# Mutational analysis of an antibody Fv designed against SdhE

The binder covers a largely helical surface of the FAD assembly factor SdhE from Pseudomonadota, where charged side chains lie beside a patch of aliphatic and aromatic ones. Every structure and binding outcome described here is predicted by computation, and none is measured.

Target sequence: MTHDDRVKKLRFRAWRRGFRELDLLMGAFADQHLARLDDQGLDAFEALLGENDQDVYAWIIGQSEPPAPFRTEVFDLIRSFRFFARNALGEQGG

Starting Fv: VH: EVQLVESGGGLVKPGGSLKLSCAASGFTFSDYSMSWVRQTPEKRLELVAHINKKGTKTYYPDTVKGRFTISRDNAKNTLYLQMSSLKSEDTAMYYCTRSLKVTLAPAYWGQGTTLTVSS VL: DIVMTQSHKFMSTSVGDRVSITCKASQDVTIYLAWYQQRPGQSPKLLIYSAISRFTGVPDRFTGSGSGTDFTFTISSVQAEDLAVYYCQQGDTSLFTFGGGTKLEIK

In silico complex, binder last:
């Protein structure tokens, strides 16, 4: 599987976890940042996709700490991306 | 535990050449991109050269392009900087740096080795 | 090249104060922003990466914020040992660049 093909597969999975808030976050992150990750970064992202959606979301928003295997640079990028996406919108919607 | 030890700095006349070495230990060397970052007497930090994990891609700012060559020997856990056509503006403390695993942020820095280019 | 600008070269503060240092990028670097501390006579040390994430061993009083082109580094309660120069660095490109540094003086 080529790097491009792997990125496309992971983007598709990120959008279709079935948890709306996490799909929007992980999917948008994948669209914008996943292609620049090497295989090690893609492995870390894929590991998060395999975890329970509510647990992952709770880690990202700071309700609980991720277990040690998930305390990765990719997790930190996603958390930073959520913070920036929230700040860029900056308002309540209509 | 992560250790980066630079060597090879010294006093060189303009137009001269010098090769810096960086011995790395405490981590899997081939897993990380590496850089040489210099600090000028004015305390500015400047990337001098960057090299990917495999050593197949190198990056240089225009200020040193064509004069400096970064390389790595993953079998010896050693990073190199070959410098030629040295100028007084190259006078600086040269740091060997290791990036984070995924992001381009120098996370570990050596103690540095000083290059002085003077008549 | 992406130019990183720290508008204040010097800042003076007192122990216990809150201080913020700013950094502006000439282009959108999204989340790829790091902050470094360099104490007198020492090598730079990574404090913050990915704009907001503290590196290993970094005390909670150090925080990062911002996105895109405008970034802020904050020390919530300055300690005497925080006398240092602080640099921002973009890592959006392989030709990464640093800000000019902000020297924090403790009075």

Numbering is sequential along each chain and follows no antibody scheme. Binder residues are marked heavy or light, and unmarked residues belong to the target.

In the starting model, heavy CDR-H3 hydrogen-bonds to E73, while heavy K53 reaches D38 and Q40. Light I31 rests against L77, S80, F81 and F84, and light Y32 against H33, R36 and L77. Light Y49 hydrogen-bonds to D76, and light D92 forms a salt bridge with R36.

## 1. Heavy D31N, light I31T and light D92E

The variant with heavy D31N, light I31T and light D92E is predicted to bind less strongly than the starting design. In CDR-L1, light T31 hydrogen-bonds to S80 but gives up L77, F81 and F84, plausibly a poor exchange on a nonpolar patch. Light E92 preserves the R36 salt bridge, and heavy N31 loses a marginal contact with Q40.

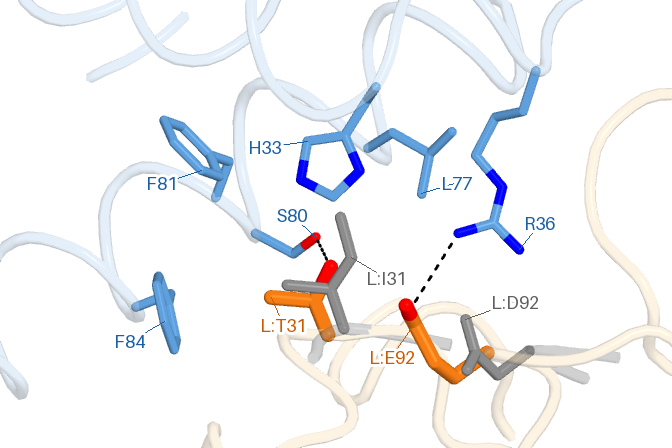
Light I31T and D92E near R36, L77, S80, F81 and F84, with old side chains gray, new ones orange and target residues blue. Throughout, dashed lines are the polar contacts of just the one model drawn; some don't hold up in repeat predictions, and the text doesn't count them.

## 2. Heavy K101N, heavy T103Q and light S53A

With heavy K101N, heavy T103Q and light S53A, the modelled Fv seems to bind less strongly than the starting design. In CDR-H3, heavy N101 gains a hydrogen bond to Q40, but heavy Q103 loses threonine's hold on E73 and L77, which may outweigh it. Light A53 still lies against D76.

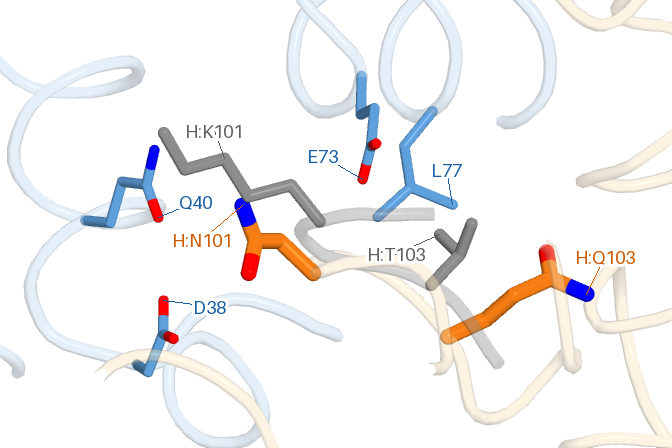
Heavy K101N and T103Q with D38, Q40, E73 and L77.

## 3. Heavy K101R, light T30S and light A51L

Together, heavy K101R, light T30S and light A51L are predicted to help binding. Heavy R101 adds packing and a hydrogen bond at Q40, while heavy K53 loses its bond there. In CDR-L2, light L51 reaches F83 and F84, suitable partners for leucine, whereas alanine only grazes S80. Light S30 loosens the contact with H33. Either gain could explain the result, and all three mutations are carried forward.

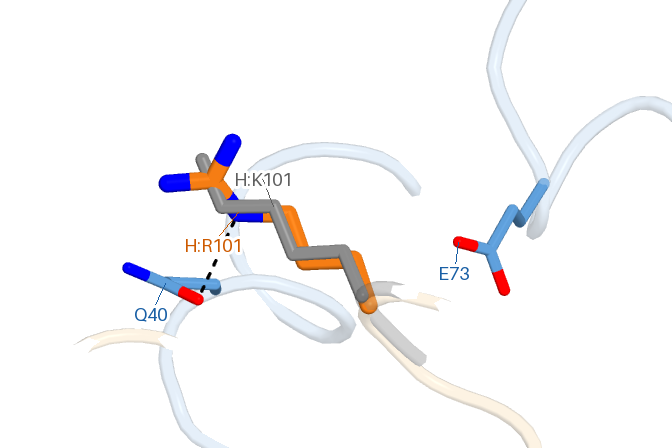
Heavy K101R with Q40 and E73.

## 4. Heavy D31N, heavy T103F and light I52H

The computed verdict on heavy D31N, heavy T103F and light I52H is reduced binding relative to design 3. Light H52 stays against S80 and F83 and adds a hydrogen bond to S80. However, heavy F103 loses E73 and L77, suggesting that the ring does not fit there, and heavy N31 again leaves Q40.

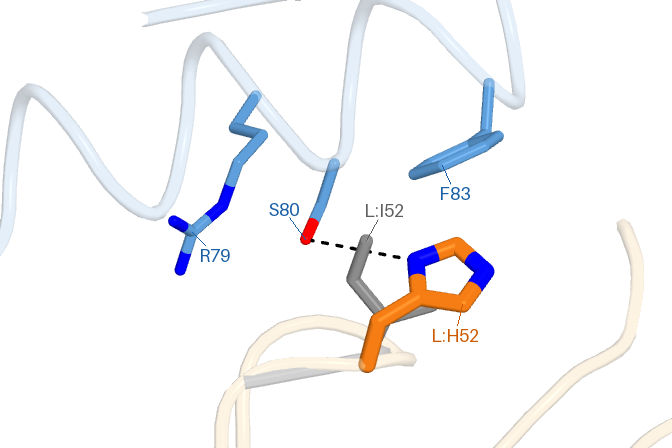
Light I52H with R79, S80 and F83.

## 5. Heavy K53R and light Y32L

The variant with heavy K53R and light Y32L is expected to bind much less strongly than the best design so far. In CDR-H2, heavy R53 keeps the D38 salt bridge. Light L32 still meets H33 and R36 but cannot reproduce tyrosine's hydrogen bond to H33, making it the likelier cause.

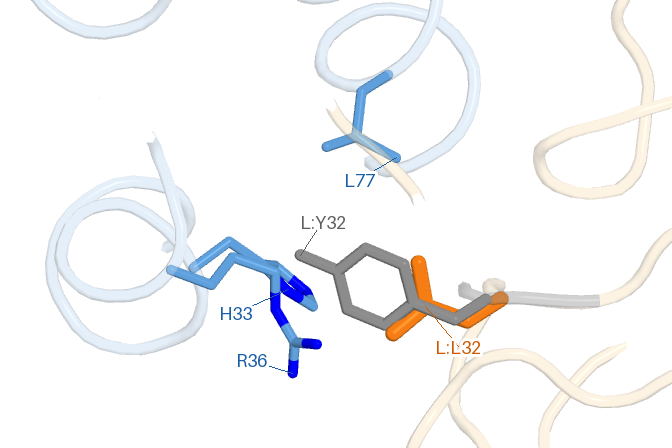
Light Y32L with H33, R36 and L77.

## 6. Heavy N52D and light S30V

It seems from the prediction that the variant with heavy N52D and light S30V binds more strongly than design 3. Light V30 settles against the rings of H33 and F84, which serine only brushes. Heavy position 52 has no stable target contact before or after, so its share is unclear. Both mutations are retained.

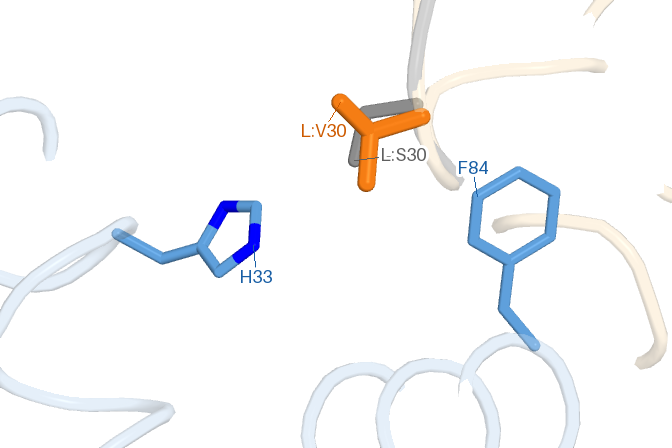
Light S30V with H33 and F84.

## 7. Heavy V102N, light V30T and light I52Y

Heavy V102N, light V30T and light I52Y appear to hurt predicted binding relative to design 6. Heavy N102 trades packing against E73 and V74 for contacts with L37 and the D38 backbone, and heavy L100 and T103 also lose packing, suggesting a shifted loop. Light T30 scarcely reaches H33 and F84, while light Y52 keeps S80 and F83.

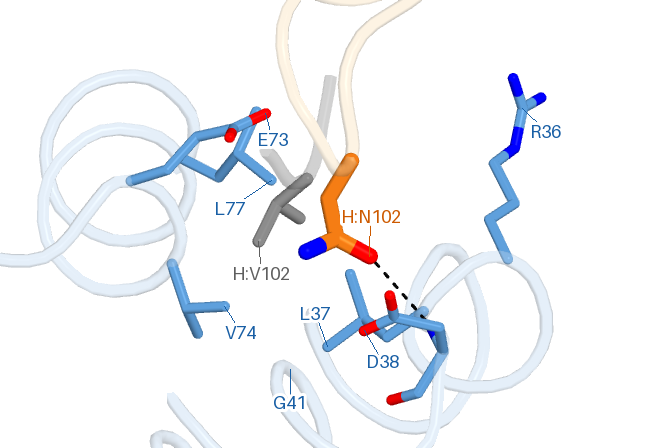
Heavy V102N with L37, D38, E73 and V74.

## 8. Heavy R101K, light V30T and light L51A

For heavy R101K, light V30T and light L51A, the predicted verdict is greatly reduced binding. These reversions leave heavy N52D as the only change from the start. Heavy K101 loses Q40 and light A51 loses F83 and F84, while light T30 keeps valine's partners, so the first two losses are the more plausible explanation. Design 6 remains the best design so far.

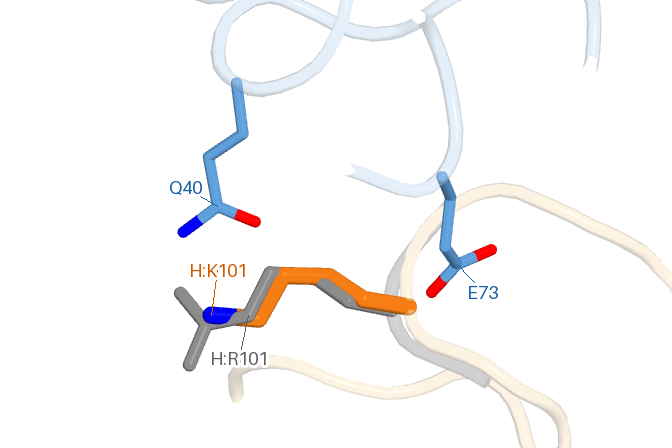
Heavy R101K with Q40 and E73.

## 9. Light V30S and light S94Y

The light V30S and S94Y variant is predicted to bind less strongly than design 6. Light S30 retains only glancing contact with H33 and F84, and light position 94, in CDR-L3, engages the target with neither side chain. Heavy T103 also leaves L77 and light G66 loses a backbone hydrogen bond to N87, so the effect may be partly indirect.

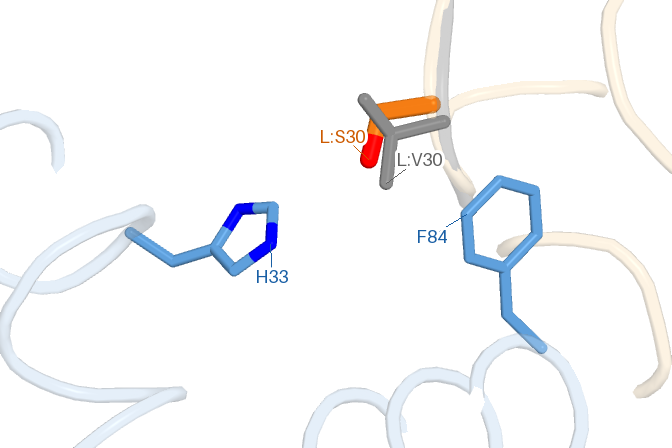
Light V30S with H33 and F84.

## 10. Heavy D31N, light Y32W and light L51A

With heavy D31N, light Y32W and light L51A, the modelled Fv seems to bind far less strongly than design 6. Light W32 reproduces tyrosine's contacts, including the H33 hydrogen bond, and heavy N31 loses only a faint touch on Q40. Light A51 again abandons F83 and F84, which points to the shortened side chain.

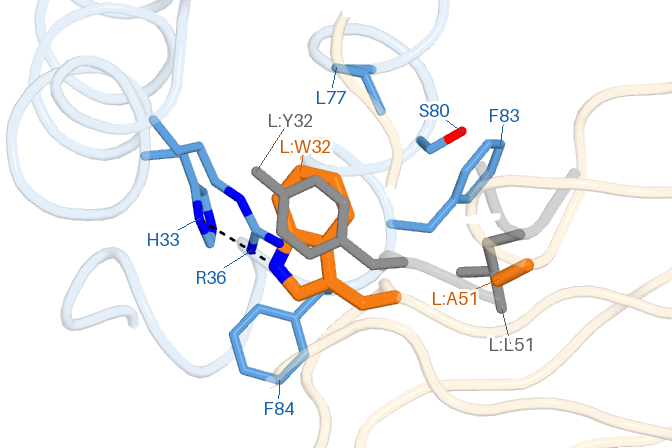
Light Y32W and L51A with H33, R36, L77, F83 and F84.

## 11. Light I31T and light Y49S

Light I31T and Y49S are computed to hurt binding severely relative to design 6. Light T31 keeps S80 and F81 but loses H33, L77 and F84. In the framework, light S49 is apparently too short to replace tyrosine's packing and hydrogen bond at D76. The two effects cannot be separated.

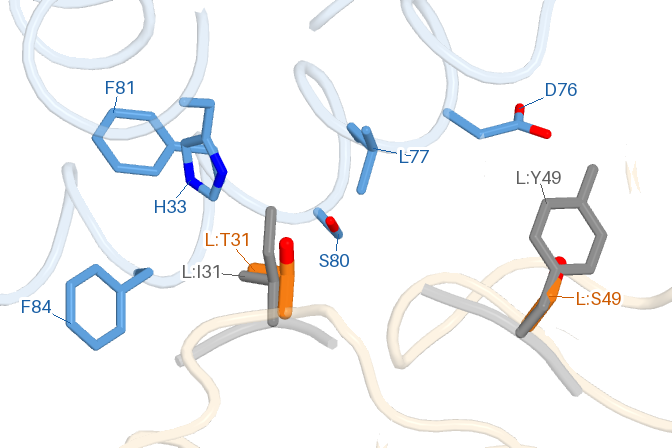
Light I31T and Y49S with H33, D76, L77, S80, F81 and F84.

## 12. Heavy T103S and light I52L

The modelled verdict on heavy T103S and light I52L is reduced binding, so design 6 stands. Heavy S103 preserves the hydrogen bonds to E73 but, lacking threonine's methyl group, no longer meets L77. Light L52 keeps S80 and F83, although light S65 leaves F83. Lost packing may explain the cost of these conservative mutations.

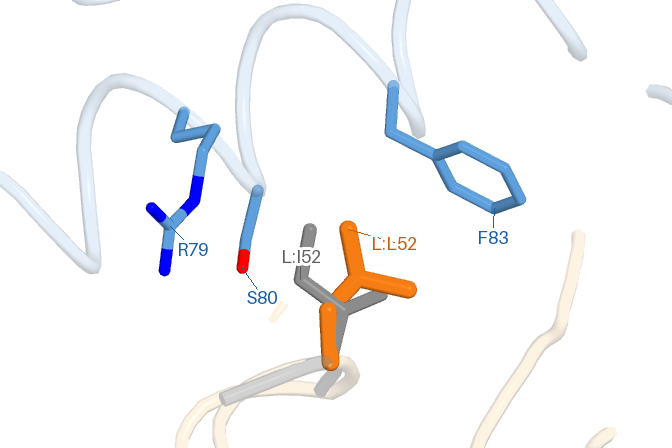
Light I52L with R79, S80 and F83.

## 13. Light V30D, light S53A and light G91N

The light V30D, S53A and G91N variant is expected to bind more strongly than design 6. The contacts do not explain why. Light D30 only skims Q32, H33 and F84, light A53 keeps D76, and light N91 has no stable target partner. Heavy T103 even loses its hydrogen bonds to E73, though it still meets L77. With all three mutations, this becomes the best design so far.

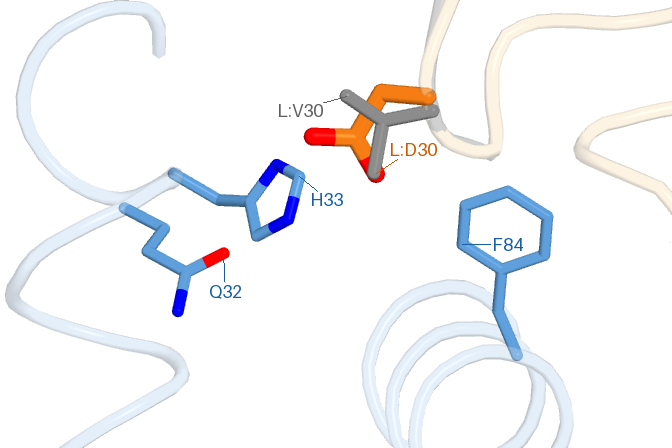
Light V30D with Q32, H33 and F84.

## 14. Heavy L100F, light I31V and light L51N

The variant with heavy L100F, light I31V and light L51N is predicted to bind far less strongly than design 13. Heavy F100 lies against E73 as leucine does. The smaller light V31 loses H33, L77 and F81, and the polar light N51 loses F83 and F84. Poorer coverage of the hydrophobic patch is the likely cause.

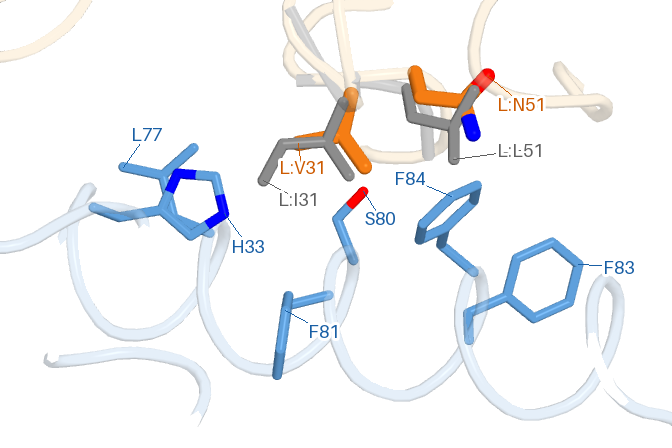
Light I31V and L51N with H33, L77, F81, F83 and F84.

## 15. Heavy R101Y, heavy V102K and light A53T

Heavy R101Y, heavy V102K and light A53T appear to hurt predicted binding greatly relative to design 13. The replaced residues contact Q40, E73, V74 and D76, but the new complex cannot be placed reliably. A long, charged lysine may be ill suited to valine's place against V74, although no contacts are available to test this.

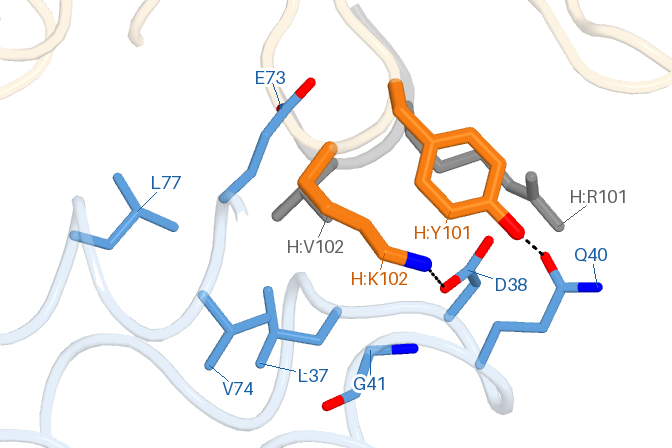
Heavy V102K and R101Y with L37, Q40, E73 and V74.

## 16. Light I31R and light Y49L

The computed verdict on light I31R and Y49L is sharply reduced binding relative to design 13. No dependable binding geometry emerges, so any explanation is tentative. Arginine brings a charge to a position that faces L77, F81 and F84, and leucine lacks tyrosine's hydroxyl for bonding to D76.

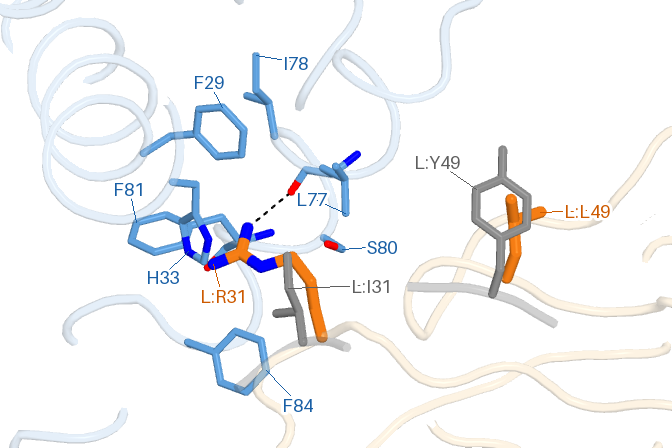
Light I31R and Y49L with H33, L77, S80, F81 and F84.

## 17. Heavy R101Y, light I31V and light S50A

The variant with heavy R101Y, light I31V and light S50A is predicted to bind less strongly than design 13. Heavy Y101 rests on Q40 without arginine's hydrogen bond, and light V31 again loses H33, L77 and F81. Light A50 keeps its backbone bond to S80 and adds L77, while heavy K53 and T103 regain hydrogen bonds, but these gains apparently fall short.

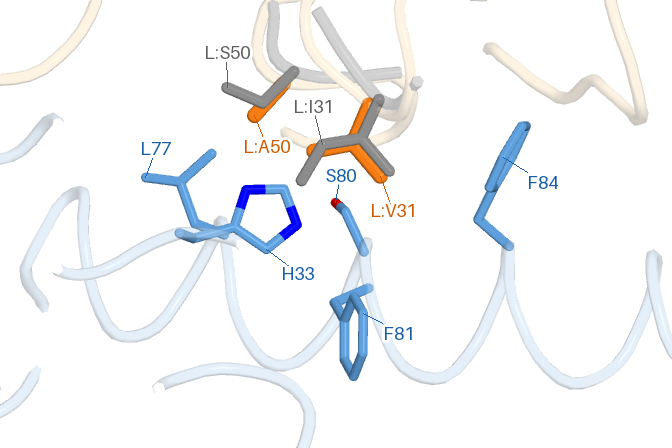
Light I31V and S50A with H33, L77, S80, F81 and F84.

## 18. Light S50R and light D92N

With light S50R and D92N, the modelled Fv seems to bind much less strongly than design 13. Its placement is too uncertain to assign contacts. Arginine may crowd the site where light S50 makes its backbone bond to S80, and neutral asparagine cannot sustain the R36 salt bridge.

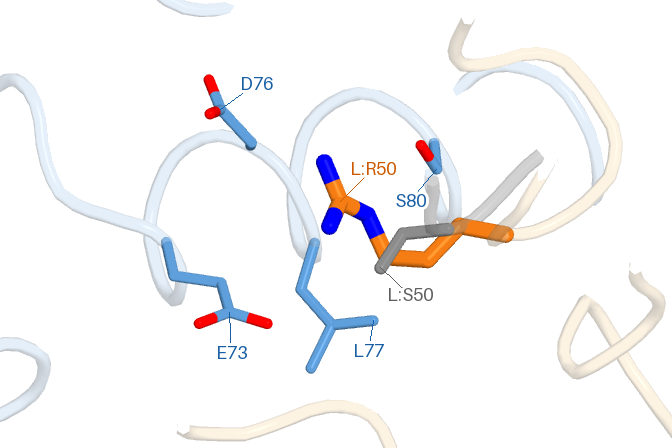
Light S50R with E73, D76, L77 and S80.

## The resulting design and the preferences of the target

Design 13 is the best overall, with much stronger predicted binding than the start. It carries heavy N52D and K101R, together with light T30D, A51L, S53A and G91N.

Final Fv: VH: EVQLVESGGGLVKPGGSLKLSCAASGFTFSDYSMSWVRQTPEKRLELVAHIDKKGTKTYYPDTVKGRFTISRDNAKNTLYLQMSSLKSEDTAMYYCTRSLRVTLAPAYWGQGTTLTVSS VL: DIVMTQSHKFMSTSVGDRVSITCKASQDVDIYLAWYQQRPGQSPKLLIYSLIARFTGVPDRFTGSGSGTDFTFTISSVQAEDLAVYYCQQNDTSLFTFGGGTKLEIK

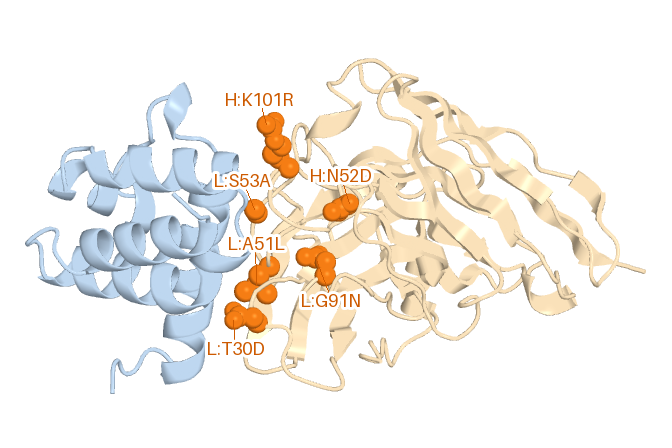
The final complex, with SdhE pale blue, the Fv pale orange and side chains that differ from the start as orange spheres.

Because every design combines mutations, preferences at single positions are inferences. Most consistently, the predictions favor substantial aliphatic side chains on the hydrophobic patch: light I31 against L77, F81 and F84, and light L51 against F83 and F84, with light I52 alongside. Every design that replaces light I31 or L51 with a smaller, polar or charged residue fares worse.

Around this patch, the predictions favor specific polar partners: light Y32 for H33, light Y49 for D76, an acidic residue at light 92 for R36, a basic one at heavy 53 for D38, and heavy R101 for Q40. CDR-H3 holds E73 through backbone hydrogen bonds, while the compact, branched heavy V102 and T103 cover V74 and L77. Light position 30 follows no simple rule, since valine and aspartate both appear in improved designs.

The predictions argue against removing either interface tyrosine ring at light 32 or 49, enlarging heavy 103, or placing long, charged side chains at light 31, light 50 or heavy 102. They favor preserving close nonpolar packing, whose loss a new hydrogen bond repeatedly fails to offset.